User: What surface of the target does the binder cover?

Reply: The target is a bacterial protein-L-isoaspartate O-methyltransferase, and the 68-residue minibinder lays its first helix across a patch of loops, strands and helices. Nothing here is measured: every structure and every effect on binding is a model's prediction.

User: The target sequence is MESSIMSYERQRMEMVKTLIKQYGVRNPRILKAMRETPRHLLAPPHLRSEAYHDHPLSIGRGQTMSQPYMVAYMTEVLKISDTDRILEIGTGSGYQTAILSQMAKWVFSVERIKELSMEAQKNLTEMGYAENISFKVGDGTQGWVEHAPYHVIIVTAGSPRIPAPLEEQLADNGRLVIPVGRRFHQDMTLITKRGHELETTRKIGCVFVPLIGKEGW

The starting binder is NEEDEEIDRRLKQYAVFLKQKILNLKIDLEAQKDPNGPEAQELKEAIKKTTEALKKLQKKIKRRKRRR

This is the structural model for those sequences.
Amino acid sequence: MESSIMSYERQRMEMVKTLIKQYGVRNPRILKAMRETPRHLLAPPHLRSEAYHDHPLSIGRGQTMSQPYMVAYMTEVLKISDTDRILEIGTGSGYQTAILSQMAKWVFSVERIKELSMEAQKNLTEMGYAENISFKVGDGTQGWVEHAPYHVIIVTAGSPRIPAPLEEQLADNGRLVIPVGRRFHQDMTLITKRGHELETTRKIGCVFVPLIGKEGW
Amino acid sequence: NEEDEEIDRRLKQYAVFLKQKILNLKIDLEAQKDPNGPEAQELKEAIKKTTEALKKLQKKIKRRKRRR
Repeated sequence: MESSIMSYERQRMEMVKTLIKQYGVRNPRILKAMRETPRHLLAPPHLRSEAYHDHPLSIGRGQTMSQPYMVAYMTEVLKISDTDRILEIGTGSGYQTAILSQMAKWVFSVERIKELSMEAQKNLTEMGYAENISFKVGDGTQGWVEHAPYHVIIVTAGSPRIPAPLEEQLADNGRLVIPVGRRFHQDMTLITKRGHELETTRKIGCVFVPLIGKEGW
Repeated sequence: NEEDEEIDRRLKQYAVFLKQKILNLKIDLEAQKDPNGPEAQELKEAIKKTTEALKKLQKKIKRRKRRR
């Protein structure tokens, strides 16, 4: 039967081709993880046909799954080592979580919305990614102090400022990436901790859903 | 050439920026207690303007692809 509908595997390979050709993503660890992770299984069933398209997806409850390139970009700037302990703020669909779990020693993921956390945990367990992931339902702007410090912190929601608890929980030489700005315009911001100093670099402009919490919105 | 490819990449990424903005505006609109209040009307207008900007940008991107 000649194909009249592109399979999800072919769509995923086209997504990866776009990351390489259009966006210049070259990191082989990122490309391998994104080639192997079935993003469509983490999308709402009615949006699976769009899961590999070059844009974010609504996942309900006022949340979105990031554009594939944004996932690759944020992962790249963090310079993740396979010995890193990562704090993720905003589990969401679990897609970024799954990518991180293939690149780091351990992922600690905090989600404010209980139903999203439970669904992501169920899906990631069924997909075989949950062995090095710990999940928490809570206010992500407070971090997760019990497992601090973290070599890497990634925040996938836009914040008016960098939450102080996240800076405090970042390890020496750790990297934190977070969208910082107003509700409809943020700059992707990279923080690197150097002893008692924080180096801050503003990156590309972006828009994320708001980071809700005591130290956020 | 490499300069045209860079321009195309930036235009496409700006289109994605607008798509996310529309999603955020729609989320805020759905959260309004009064769907006919002044805040809801401002959100509806912002959605309309952002959607028009996105369509215009997508047409520009298509024209540039045909020229290449």

Each trial makes substitutions in the best binder so far, the incumbent. Binder K12 lies against target Q22 and hydrogen-bonds to it. If we make K12H, do we lose affinity?

Reply: No, we gain it in the prediction, and K12H becomes the incumbent. Histidine makes the same contacts, so they don't explain the gain.

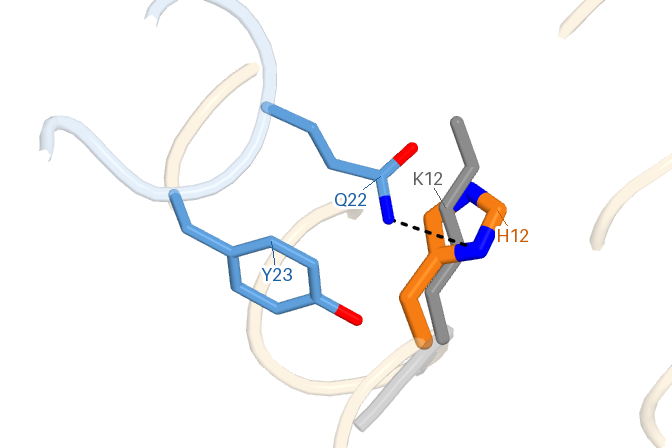
K12H beside target Q22 and Y23, with the old side chain gray, the new one orange and target residues blue. Only one of the repeated predictions is pictured each time, with dashes for its possible hydrogen bonds; the text follows the consensus of the predictions, so the two can differ.

User: Binder F17 rests on target H185, C206 and V207. How does F17Y change affinity?

Reply: It probably leaves it unchanged, so F17 stays. Tyrosine keeps those contacts and hydrogen-bonds to H185, while binder L23 loses target T64.

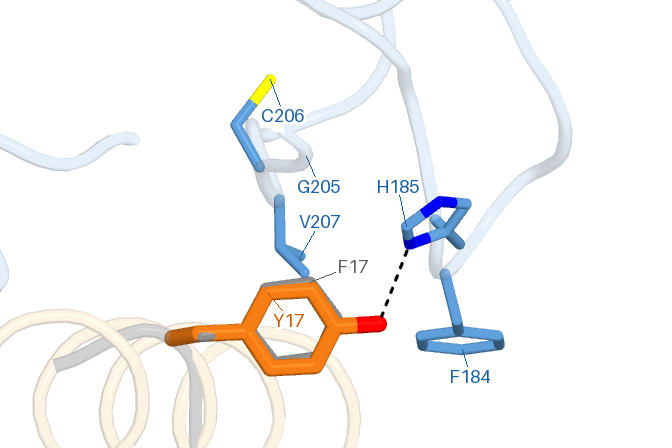
F17Y with target H185, C206 and V207.

User: Binder H12 hydrogen-bonds to target Q22, L25 touches target F184, and I27 touches target G62. What is the expected effect of H12N/L25Y/I27L?

Reply: It is expected to diminish binding. All three keep their neighbors, but N12 lacks the hydrogen bond, and binder Q20 loses one to target T64. No single substitution can be blamed.

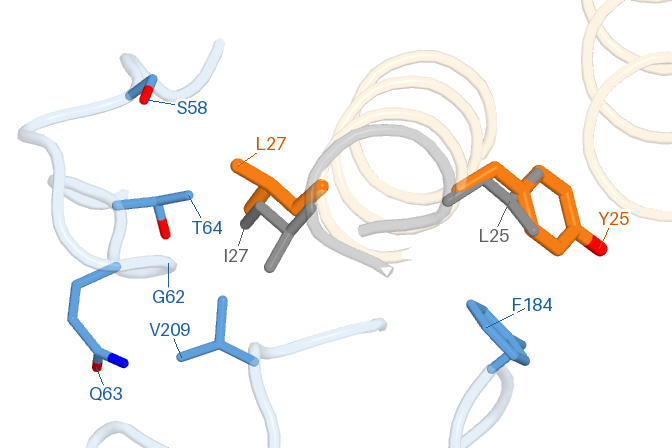
I27L and L25Y near target G62, T64 and F184.

User: If F17D replaces the ring on target H185, C206 and V207, do we lose affinity?

Reply: Yes, predicted affinity falls. Aspartate doesn't reach H185, and binder H12 swings from target Q22 to D54. A small, charged group likely covers this largely nonpolar patch poorly.

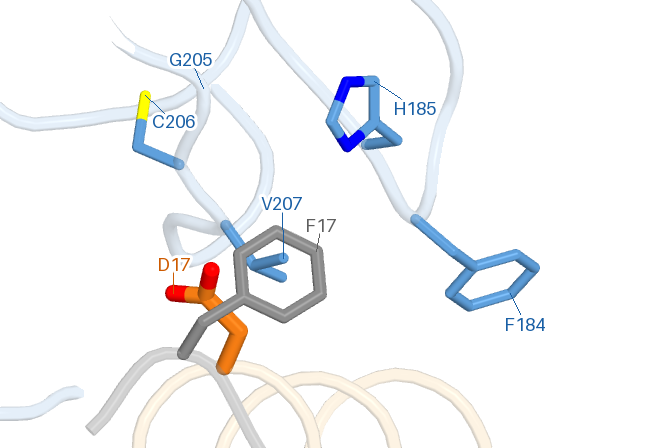
F17D with target H185, C206 and V207.

User: Binder Q20 touches target P56 and V207 and hydrogen-bonds to T64. How does Q20L change affinity?

Reply: It probably lowers it sharply. Leucine still touches P56 and V207 but cannot hydrogen-bond, suggesting that the amide matters. Binder H12 again turns to target D54.

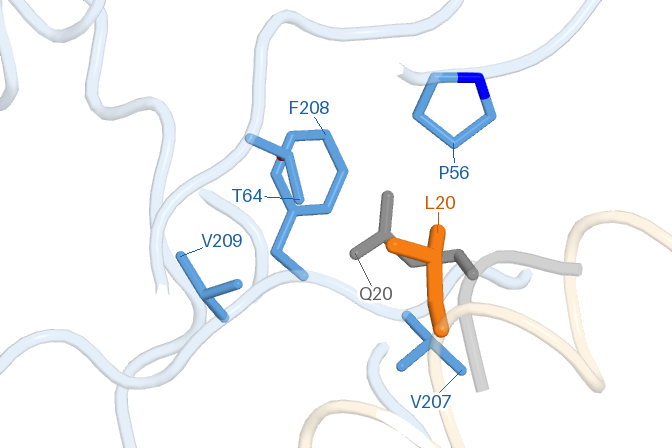
Q20L with target P56, T64 and V207.

User: Binder K19 lies against target H55. What should we expect from K19I?

Reply: Weaker predicted binding. Isoleucine touches both H55 and P56, but binder V16 loses target D54 and H12 leaves target Q22. Lysine's positive charge may suit the neighborhood of acidic D54 better.

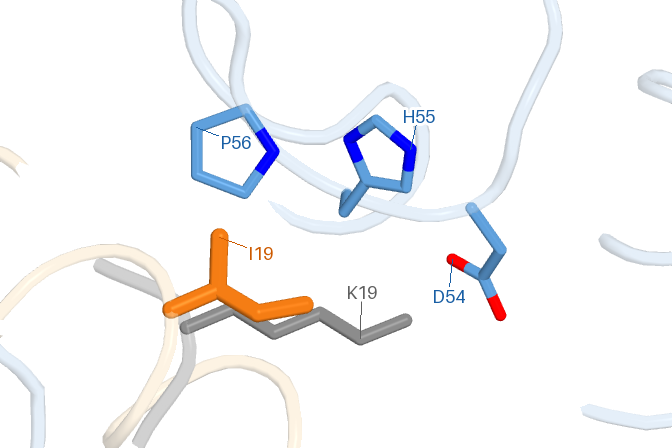
K19I with target D54, H55 and P56.

User: Binder V16 touches target D54 and Q67, F17 covers the target's C206 patch, and D28 forms a salt bridge with target R183. Does V16L/F17E/D28M cost affinity?

Reply: Yes, predicted affinity falls steeply, and the binder shifts. L16 reaches target Y23 and Y69, E17 moves to I204, and M28 meets P210. Losing both the ring and the salt bridge plausibly hurts, though their effects can't be separated.

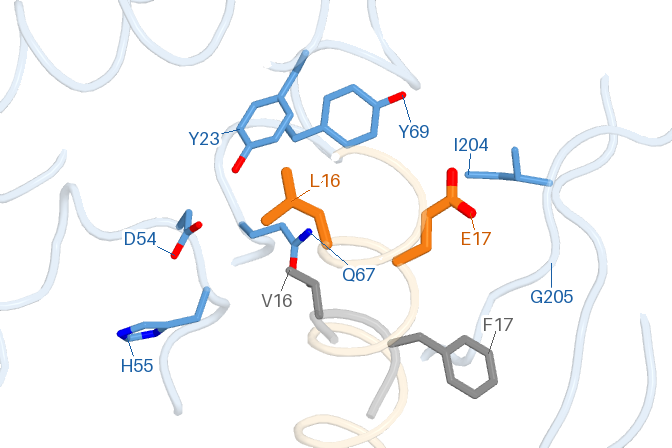
V16L and F17E near target Y23, D54, Y69 and I204.

User: How does Q20R, at the glutamine bonded to target T64, change affinity?

Reply: It probably lowers it greatly. The binder docks differently, with R20 against target G128 and Y129, hydrogen-bonding to the G128 backbone. Arginine may be too long, or wrongly charged, for the original site.

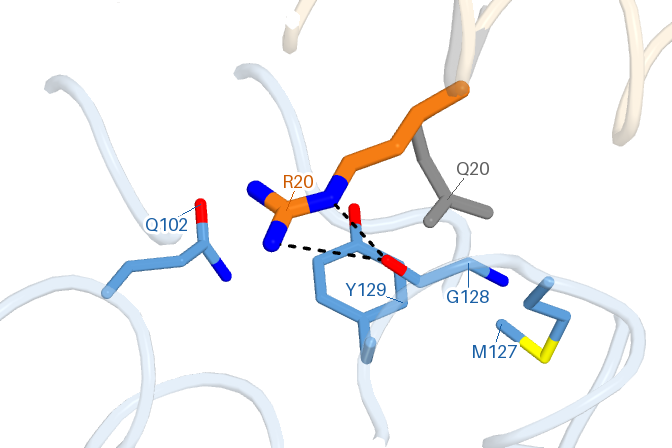
Q20R near target G128 and Y129, with the old binder laid onto the new pose.

User: Binder R9 hydrogen-bonds to the backbone of target Q22. What is R9H expected to do?

Reply: Diminish binding, by the prediction. Histidine only grazes Q22, probably lacking arginine's reach, and binder H12 also leaves that residue. The incumbent still carries only K12H.

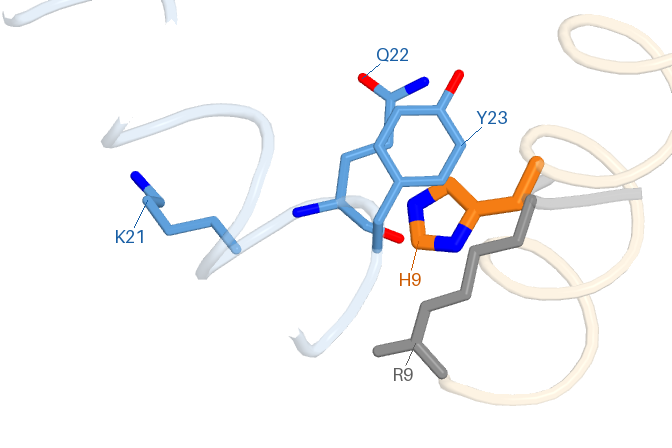
R9H with target Q22 and Y23.

User: Binder V16 touches target D54 and Q67, and L23 touches target P56 and T64. Binder N24 meets target F184 and V209 and hydrogen-bonds to the F208 backbone. With V16S/L23F/N24H, do we lose affinity?

Reply: No, predicted affinity rises, and this becomes the incumbent. S16 hydrogen-bonds to target Q67 and touches Y23 and Y69. F23 extends onto target L57 and S58. H24 nestles among target R183, F184 and V207 through V209, bonding to the V207 backbone. Binder Q20 trades target T64 for hydrogen bonds to Q67 and the V207 backbone, while R9 loses its bond to target Q22. Broader coverage by the rings may help, but the credit belongs to the set.

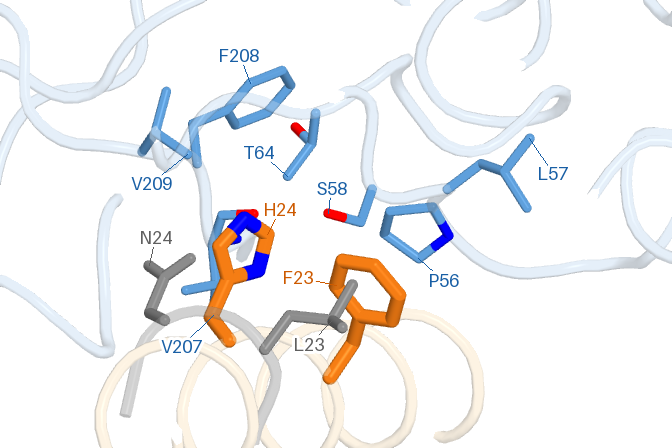
N24H and L23F with target P56, L57, S58, T64 and V207 through V209.

User: Binder F17 now also touches target G205, H24 bonds to target V207, and D28 pairs with target R183. How does F17Y/H24M/D28E change affinity?

Reply: It probably leaves it unchanged, so the incumbent stands. Y17 bonds to target H185, and E28 preserves the salt bridge. M24 loses the backbone bond but fills much the same space, which may be enough.

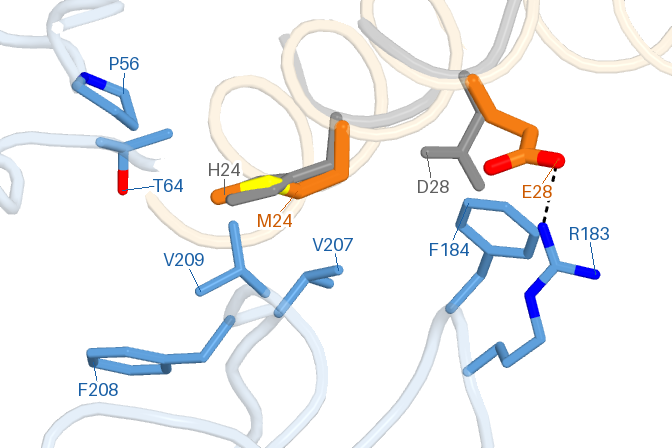
H24M and D28E with target T64, R183, F184 and V207.

User: Binder E52, on the second helix, makes no lasting target contact. What is the expected effect of E52A?

Reply: Essentially no effect on binding is expected. Alanine is likewise clear of the interface, and E52 stays.

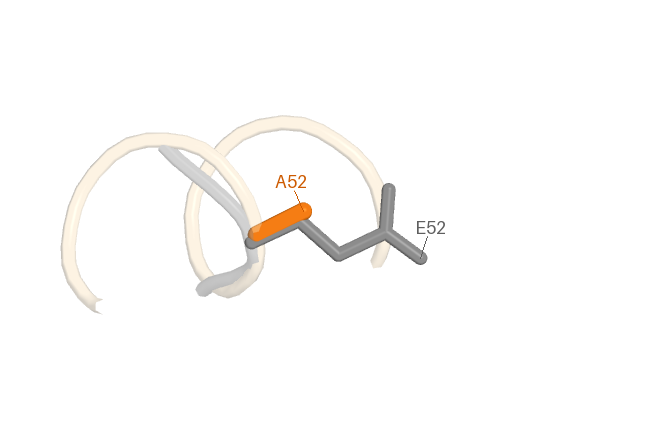
E52A, with no target residue close enough to draw.

User: Binder F17 covers its patch, L25 touches target F184, and K56, on the second helix, has no lasting partner. Do we lose affinity with F17Y/L25M/K56R?

Reply: No, predicted affinity is kept, and so is the incumbent. Y17 bonds to target H185, M25 still meets F184, and R56 stays clear. These conservative swaps seem to do the same jobs.

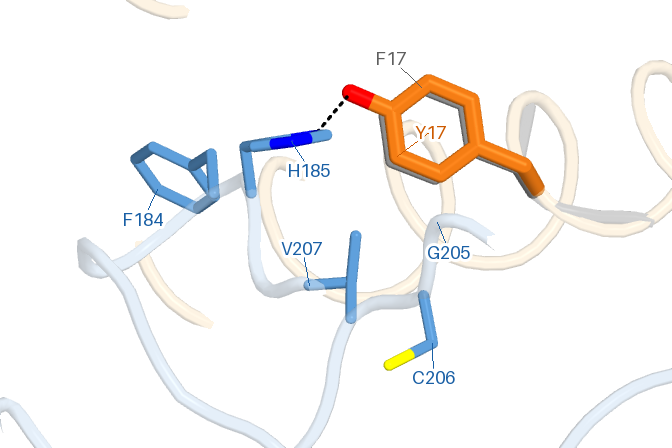
F17Y with target H185, G205, C206 and V207.

User: How does F17Y alone change this incumbent's affinity, with F17 on target H185 and G205 through V207?

Reply: It probably changes little, and F17 remains. The bond to H185 returns, while binder K21 loses target F184. The ring appears to matter more than the hydroxyl.

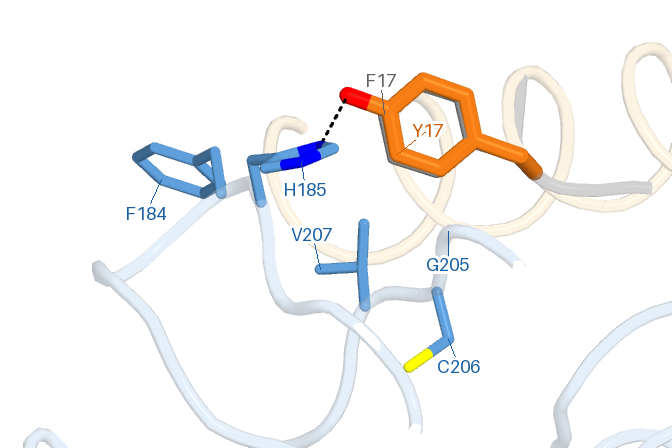
F17Y beside target F184, H185 and C206.

User: Binder L25 and D28 both touch target F184, D28 pairs with R183, and F17 sits as before. What should F17Y/L25V/D28L do?

Reply: It is expected to diminish binding. Y17 bonds to target H185, and V25 and L28 still touch F184, but the salt bridge is gone. Since F17Y alone is neutral, the lost charge or the smaller valine is the likelier cause.

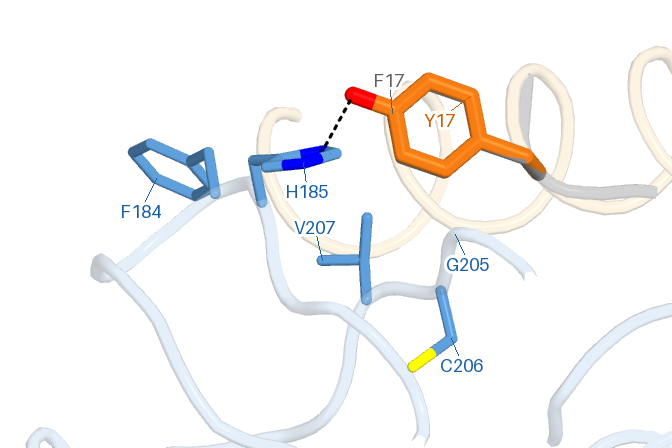
F17Y near target H185, G205 and V207.

User: Binder F17 covers target C206, Q20 bonds to target Q67 and V207, and K21 touches target F184. If we make F17H/Q20D/K21G, do we lose affinity?

Reply: Yes, predicted affinity plunges. H17 moves to target M70, Y73 and I204, D20 lacks glutamine's hydrogen bonds, and G21 hardly meets the target. Binder H24 and D28 also lose target F184. Glycine may loosen the helix too, but no cause is isolated.

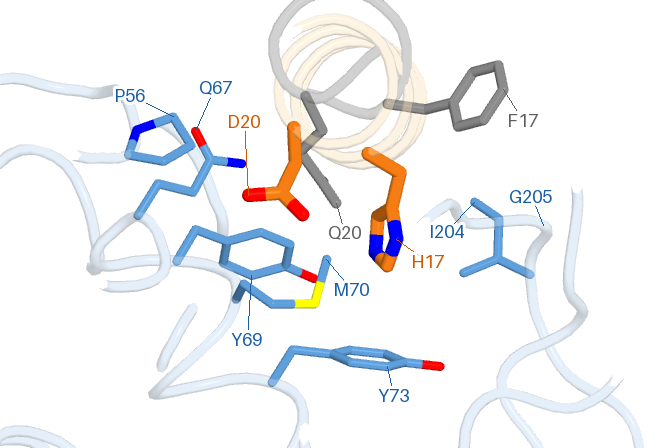
F17H and Q20D with target Q67, M70, Y73 and I204.

User: Which design is best overall?

Reply: The one carrying K12H/V16S/L23F/N24H, predicted to bind far better than the start, with a confidently modelled interface: NEEDEEIDRRLHQYASFLKQKIFHLKIDLEAQKDPNGPEAQELKEAIKKTTEALKKLQKKIKRRKRRR

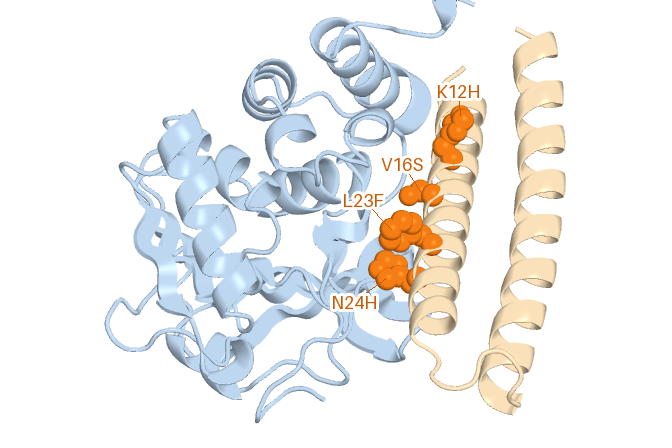
The final complex, with the target pale blue, the binder pale orange and the side chains that differ from the start as orange spheres.

User: What does this target want from a binder?

Reply: The predictions favor a helix with glutamine at binder position 20, hydrogen-bonding to target Q67 and the V207 backbone, and phenylalanine or tyrosine at 17, over target H185 through its neighbors C206 and V207. They favor S16, F23 and H24 as a set, though methionine appears tolerable at 24.

Around that core, they favor binder R9 and H12 by target Q22 and Y23, K19 paired with target D54, leucine or methionine at 25 against target F184, and probably an acid at 28 facing target R183.

They argue against acids at 17, leucine or arginine at 20, histidine at 9 and isoleucine at 19. Every design that replaces Q20 is predicted to bind far worse.